The target is a RICIN domain-containing protein from Burkholderia glumae.

Target sequence: MGIYVIQYKQDPTYVLGVNDQIANSPVVVRKQGTPNRFVLWDINFDTGVISLNSSGGTLALDPQGDRVAPEVPLVLAPVNPAAAGQRYDVITKPNYLLSVANHQLCIDNKGRGLSDGNPVWLYQFNGSPAQQWNLVPLMNLTLAV

Starting binder sequence: GRRFTKKEVKEILKVLRETFDEVAKKEGKSYSDYGPEFSFDEEENTFSLLSEDKDMKKKFEKEYKKEMKKYFKKNN

Co-folded model of the target and the binder:
Amino acid sequence: MGIYVIQYKQDPTYVLGVNDQIANSPVVVRKQGTPNRFVLWDINFDTGVISLNSSGGTLALDPQGDRVAPEVPLVLAPVNPAAAGQRYDVITKPNYLLSVANHQLCIDNKGRGLSDGNPVWLYQFNGSPAQQWNLVPLMNLTLAV
Amino acid sequence: GRRFTKKEVKEILKVLRETFDEVAKKEGKSYSDYGPEFSFDEEENTFSLLSEDKDMKKKFEKEYKKEMKKYFKKNN
């Protein structure tokens, strides 16, 4: 498990993030330069859970109401092992974040918006740029005293 | 530790980038189209490297710690 920035592949100056570090906050794209607390994700490759790093493993990506269906906005939700919508397959199709509950659905940047705060949702897989992301590992640099 | 000043942030980012470039050169690597991204988060007072090249991250880690010790000795 590691810390990642999830870049929008079409324009990597936008990254997956949130406006607020609380439950029910919409998941959106954020412009590069946004503070780390809004844009760093812990990815558990064993469970498929993607959680906000600043939440200490308590808030995860989830379609609203854990409803796994097209056009459902992504939000932060309390980590819940019973929530099928919180599990993502980031391996089977490189650059796509597929819903484990329904591999025909993936994380999609609504309308391909290139603005800070543009909504992100579950959407029918179509292979477009709206659905493509880079998972980029972040290395914290410890400086000597 | 203490918080870094704006001057220190600029200087440290320069040292980090130059160190990475020197290591990359020694390893025969070029990142002309996609370089490493170095950043500073003011709230956390932390520096970070975004890079998919795990081998370079490991080699860079050894060198940047050495260079940062030199930087702080000169500037204390």

All structures and binding effects described here are computed predictions, and none is an experimental result.

The first variant makes the swap E52F and ranks far lower than the starting design, which remains the incumbent. E52, in a binder loop, only grazes target N134, L135, V136 and P137. With phenylalanine there, the binder cannot be placed reliably. A bulky ring may fit this spot poorly, though such light contacts do not explain so large a loss.

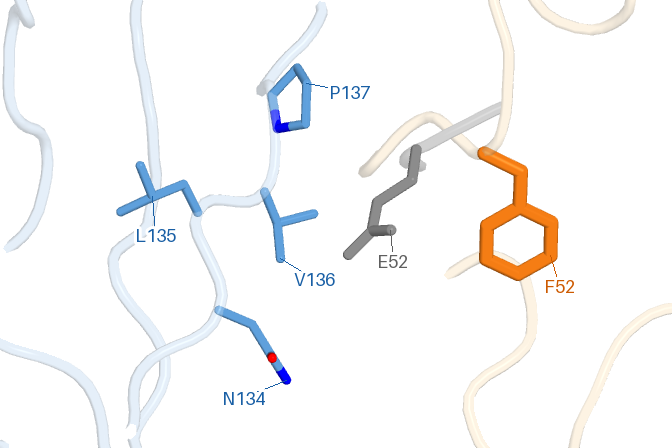
E52F overlaid on the earlier pose, with the old side chain in gray, the new one in orange, and target N134, L135, V136 and P137 in blue. Each close-up shows one of several predicted models, with close polar atoms joined by dashes; the discussion ignores those that don't recur across predictions.

For E44A, in another binder loop, the predicted effect is strongly negative. Alanine cannot make the glutamate's hydrogen bond to target N36, and neighboring binder E43 loses contact with target P35. Binder E52 settles against target V136, but apparently this does not make up for a loosened loop.

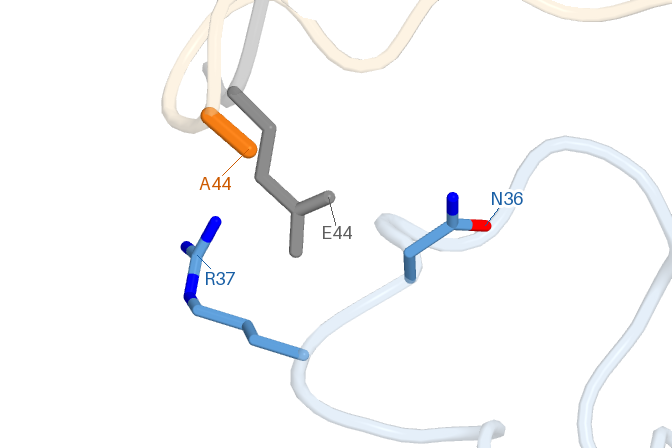
E44A beside target N36 and R37.

Combining E43D, S51D and E52K gives a variant that is predicted to bind far worse. In the incumbent, E43 rests against target P35 and forms a salt bridge with target R37, while S51, on the binder's second strand, shares a backbone hydrogen bond with target P137. The variant has no dependable pose, and the loss cannot be assigned to one swap.

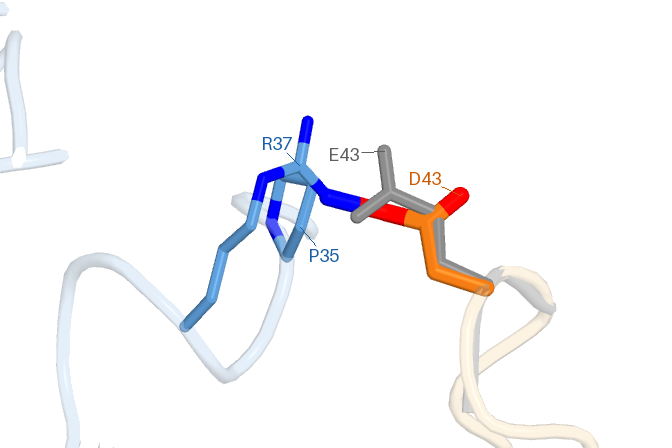
E43D beside target P35 and R37.

K57A, in the binder's second helix, ranks higher and becomes the incumbent. The lysine lies against target M139, which alanine hardly reaches. Meanwhile binder E52 gains contact with target V136, and binder K54 with target P137. Removing a long side chain may let this part of the binder sit closer to the target strand. Later variants all carry A57.

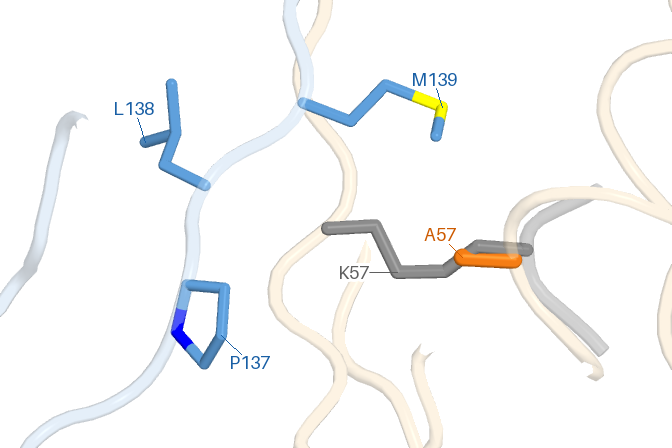
K57A with target P137, L138 and M139.

The next variant carries S48G, E61F and F72Y, and its predicted effect is negative. Glycine gives up the serine's contact with target L138 and hydrogen bond to target N140. In the binder's second helix, F61 reaches target L141 as well as M139, while Y72 trades nonpolar contact with target L143, A144 and V145 for a hydrogen bond to the A144 backbone. Binder I12 and F38 also lose their contacts. The losses may outweigh the gains, but no swap is isolated.

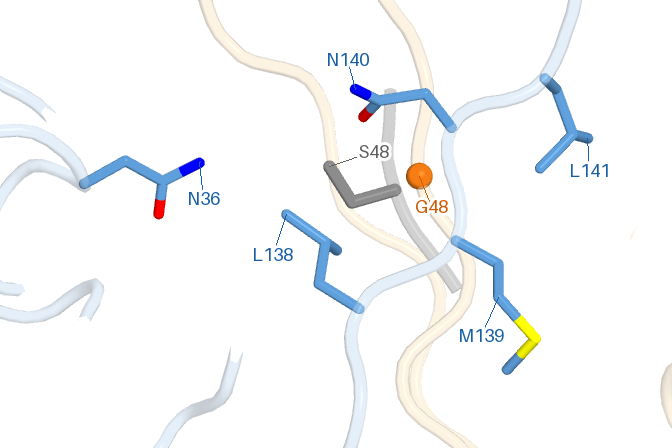
S48G with target N36, L138, M139, N140 and L141.

Together, E44Q, S51F and K54I rank far lower. In the incumbent, E44 now only brushes target N36 and R37, whereas S51 and K54 both meet target P137. No reliable complex emerges after the swaps. Crowding around that proline is one possible cause.

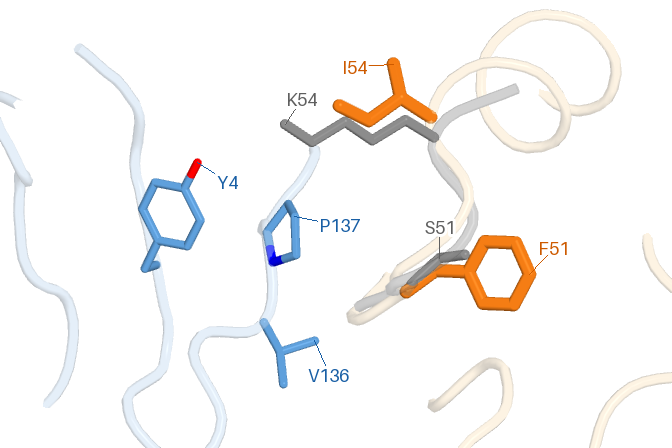
S51F and K54I overlaid on the earlier pose, near target Y4, V136 and P137.

S51G alone is predicted to bind much worse. The binder adopts a different pose, in which the backbone of residue 51 bonds to target M139 instead of P137. Glycine is flexible and a poor strand former, so a side chain here may help keep the paired strands aligned, even though the bond itself uses only backbone atoms.

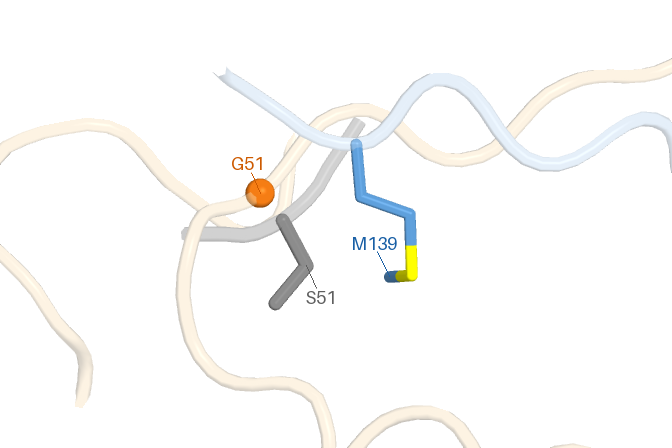
S51G and target M139, with the old binder superposed on the variant's pose.

With I12F, E37I and E52L, the predicted effect is strongly negative. Beforehand, I12 in the binder's first helix contacts target L143, E52 contacts target V136, and E37 in the first strand has no lasting partner. Afterward the binder has no trustworthy placement. The result echoes E52F, although the other swaps could equally be responsible.

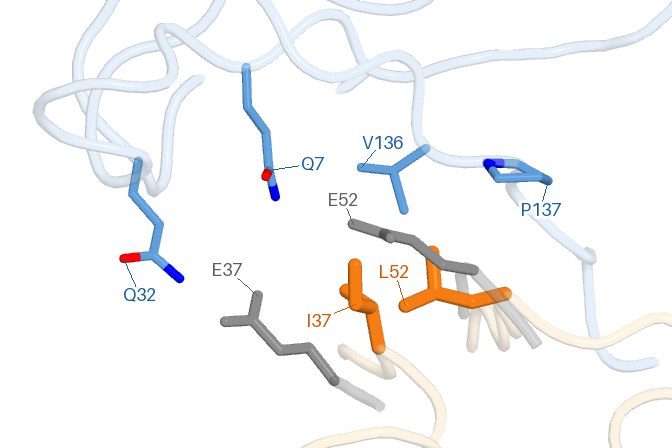
E52L and E37I overlaid on the earlier pose, near target Q7, Q32, V136 and P137.

A variant with E44K, S48N and E52K ranks lower. Binder N48 preserves the serine's interactions with target L138 and N140, K52 touches target N134 and V136, and K44 hydrogen-bonds to target N53. However, binder D41 lets go of target N36, and E43 of target P35. As with E44A, disturbing this region may cost more than new contacts elsewhere return.

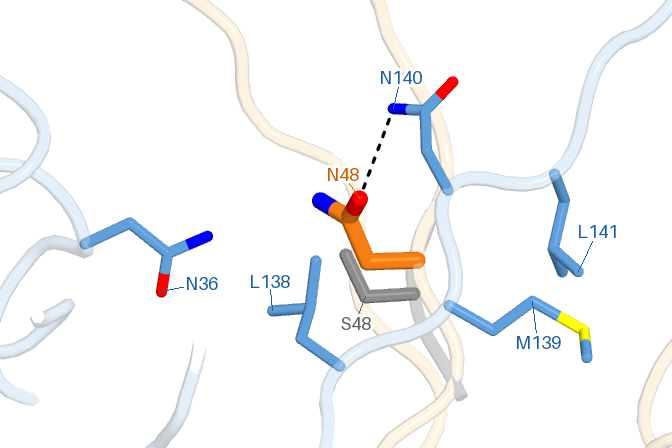
S48N with target N36, L138, M139, N140 and L141.

E43D, S51L and M56I leave the ranking about level, so the incumbent stays. The shorter D43 keeps the salt bridge to target R37 without reaching P35, and L51 keeps the backbone bond to target P137. Binder residue 56 has no stable target contact in either form, and binder F60 loses touch with target L141. Position 51 evidently need not be serine, at least in this combination.

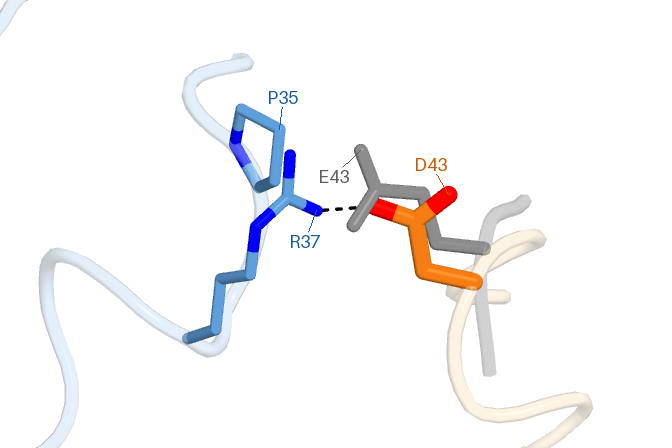
E43D near target P35 and R37.

M68I, in the second helix, has an essentially neutral predicted effect and is not adopted. Isoleucine lies against target L143 just as methionine does, although binder F72 loses its contact with that leucine. Either nonpolar side chain seems to serve.

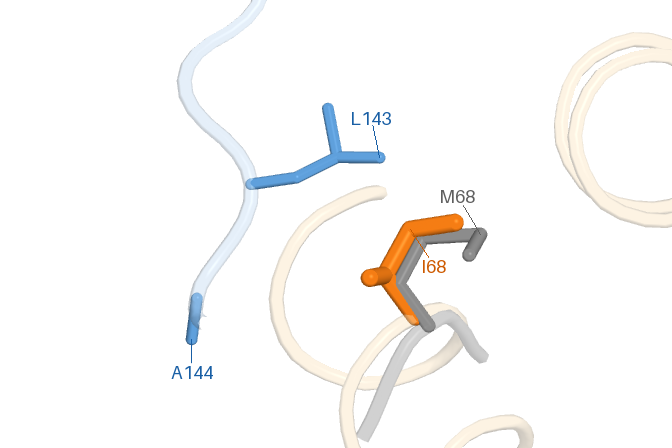
M68I beside target L143 and A144.

The swap F47Y ranks far lower. F47, on the binder's second strand, pairs its backbone with target L141 and sets its ring against target L141 and L143. Tyrosine adds only a hydroxyl, yet no convincing pose remains. A likely reason is that this nonpolar pocket offers the hydroxyl neither room nor a hydrogen-bond partner.

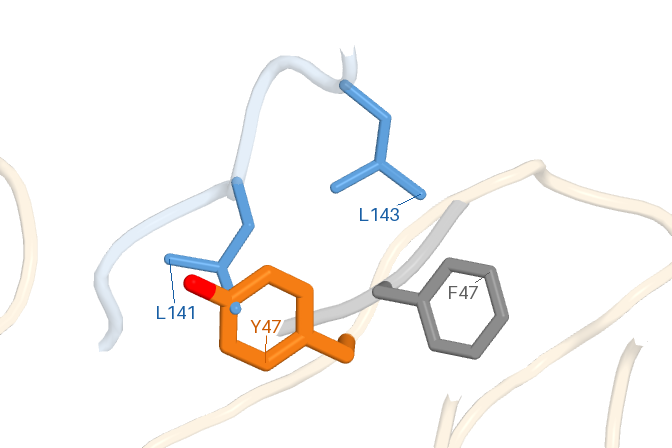
F47Y overlaid on the earlier pose, with target L141 and L143.

When G1K, K6E and L50E are made together, the design is predicted to bind far worse. Binder G1 and K6 have no persistent target contact, whereas L50 covers a nonpolar patch of target V5, V136 and L138. The variant cannot be positioned with confidence. A charge on that patch is the natural suspect, though L50E is not tested alone.

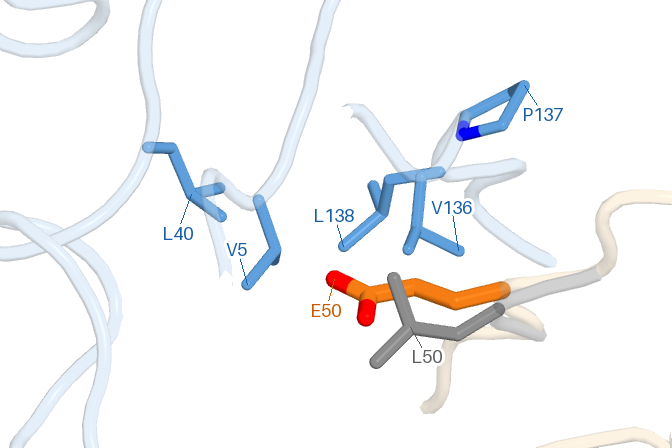
L50E overlaid on the earlier pose, with target V5, L40, V136, P137 and L138.

The predicted effect of L50I is strongly negative. Isoleucine still contacts target V5, V136 and L138, but binder D41 loses its hold on target N36, and E43 on target P35. New contacts from binder Y34 to target P12 and from F60 to target M139 do not compensate. Branching nearer the backbone may shift how the binder sits, which suggests that shape matters here as well as hydrophobicity.

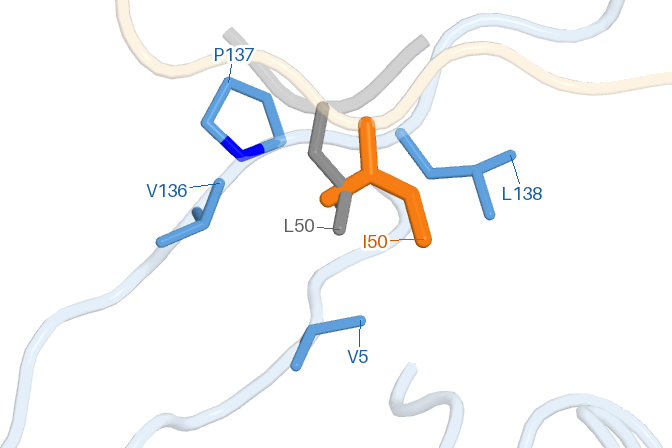
L50I with target V5, V136, P137 and L138.

F38E, E52D and M68G together rank much lower. Binder F38, on the first strand, contacts target L141, and M68 contacts target L143; neither replacement holds a steady contact. The pose changes, with binder residue 52 meeting target L138 instead of V136. Stripping nonpolar cover from L141 and L143 plausibly contributes, but the swaps cannot be separated.

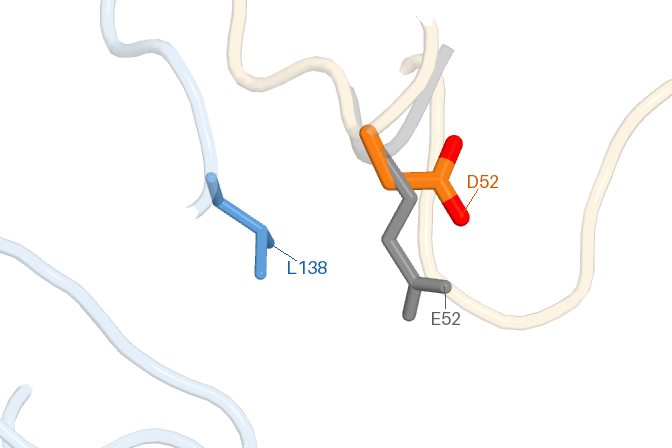
E52D and target L138, with the old binder superposed on the variant's pose.

L16F, in the first helix, is predicted to bind far worse. Leucine contacts target L141, while phenylalanine meets target L143 and V145 instead, and binder S48 loses its hydrogen bond to target N140. The larger ring may displace the target's tail from its usual seat.

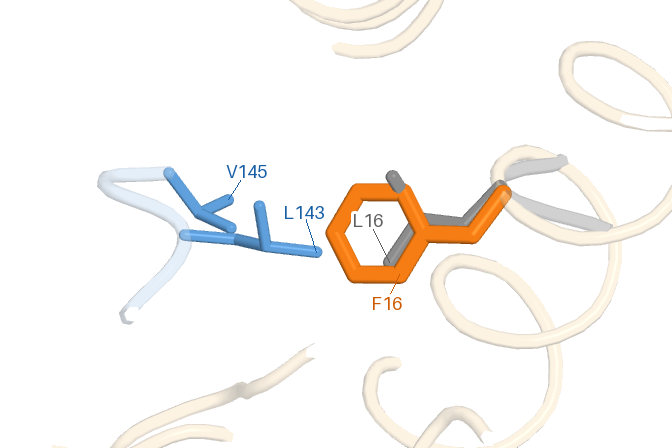
L16F with target L143 and V145, the old binder superposed on the variant's pose.

For E52K, K54E and M68I, the predicted effect is positive, and this variant becomes the incumbent. Each position keeps its partner: K52 touches target V136, E54 target P137, and I68 target L143. Binder F72 again loses contact with L143. Since M68I alone is neutral, the charge reversals probably supply the gain, but the contacts do not show how, or which matters more. E52K also appears in lower-ranked variants, so a poor combination need not condemn every swap in it.

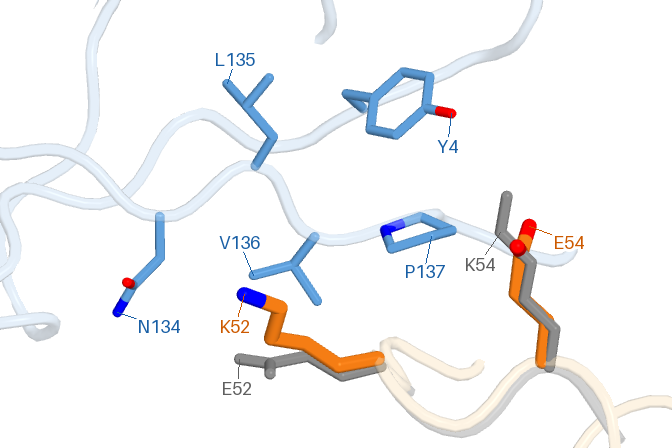
E52K and K54E with target Y4, N134, L135, V136 and P137.

L49I ranks far lower than this new incumbent. L49, on the second strand, shares a backbone hydrogen bond with target M139 and leans on target L141. With isoleucine, no reliable pose is found. As at position 50, moving the branch point may spoil a close fit along the paired strands.

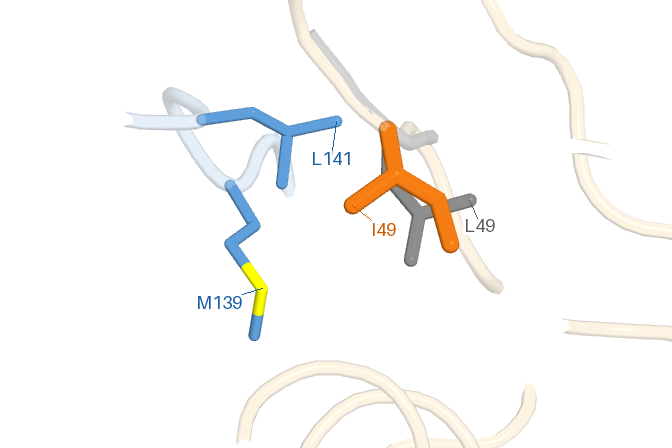
L49I overlaid on the earlier pose, with target M139 and L141.

The best design overall carries E52K, K54E, K57A and M68I. It ranks far higher than the start, and its interface is predicted with confidence.

Final binder sequence: GRRFTKKEVKEILKVLRETFDEVAKKEGKSYSDYGPEFSFDEEENTFSLLSKDEDMAKKFEKEYKKEIKKYFKKNN

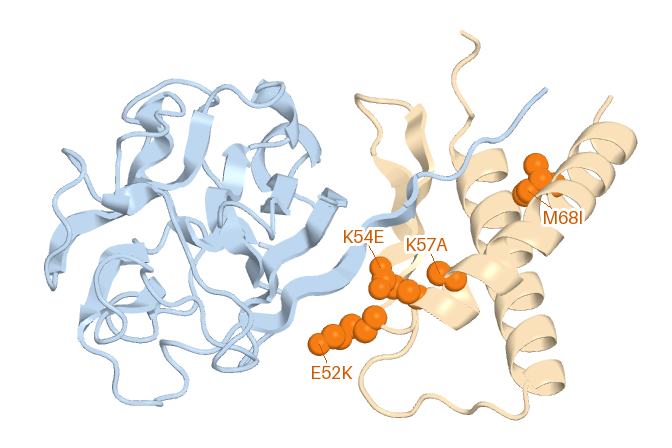
The final complex, with the target in pale blue, the binder in pale orange, and side chains that differ from the start as orange spheres.

The predictions favor a binder that pairs a strand with the target's C-terminal segment and surrounds its leucines with nonpolar side chains. Binder F47, L49 and S51 make backbone bonds to target L141, M139 and P137, respectively. Between them, L50 covers target V5, V136 and L138, and a small polar residue at 48 bonds to target N140. Binder L16, F38, F47, L49, F60 and Y64 enclose target L141, while F4, I12, F47, Y64 and isoleucine or methionine at 68 enclose target L143.

At the edge, the predictions favor binder D41 against target N36, an acidic residue at 43 for target R37, and keeping glutamate at 44. They also favor alanine at binder position 57, and K52 together with E54 beside target V136 and P137.

Among single binder swaps, those to avoid are isoleucine at 49 or 50, tyrosine at 47, phenylalanine at 16 or 52, glycine at 51 and alanine at 44. Charge at 38 or 50 also looks unfavorable, though that evidence comes only from combinations. In these models the core of the interface wants closely matched nonpolar shapes, and the room for improvement lies at its rim.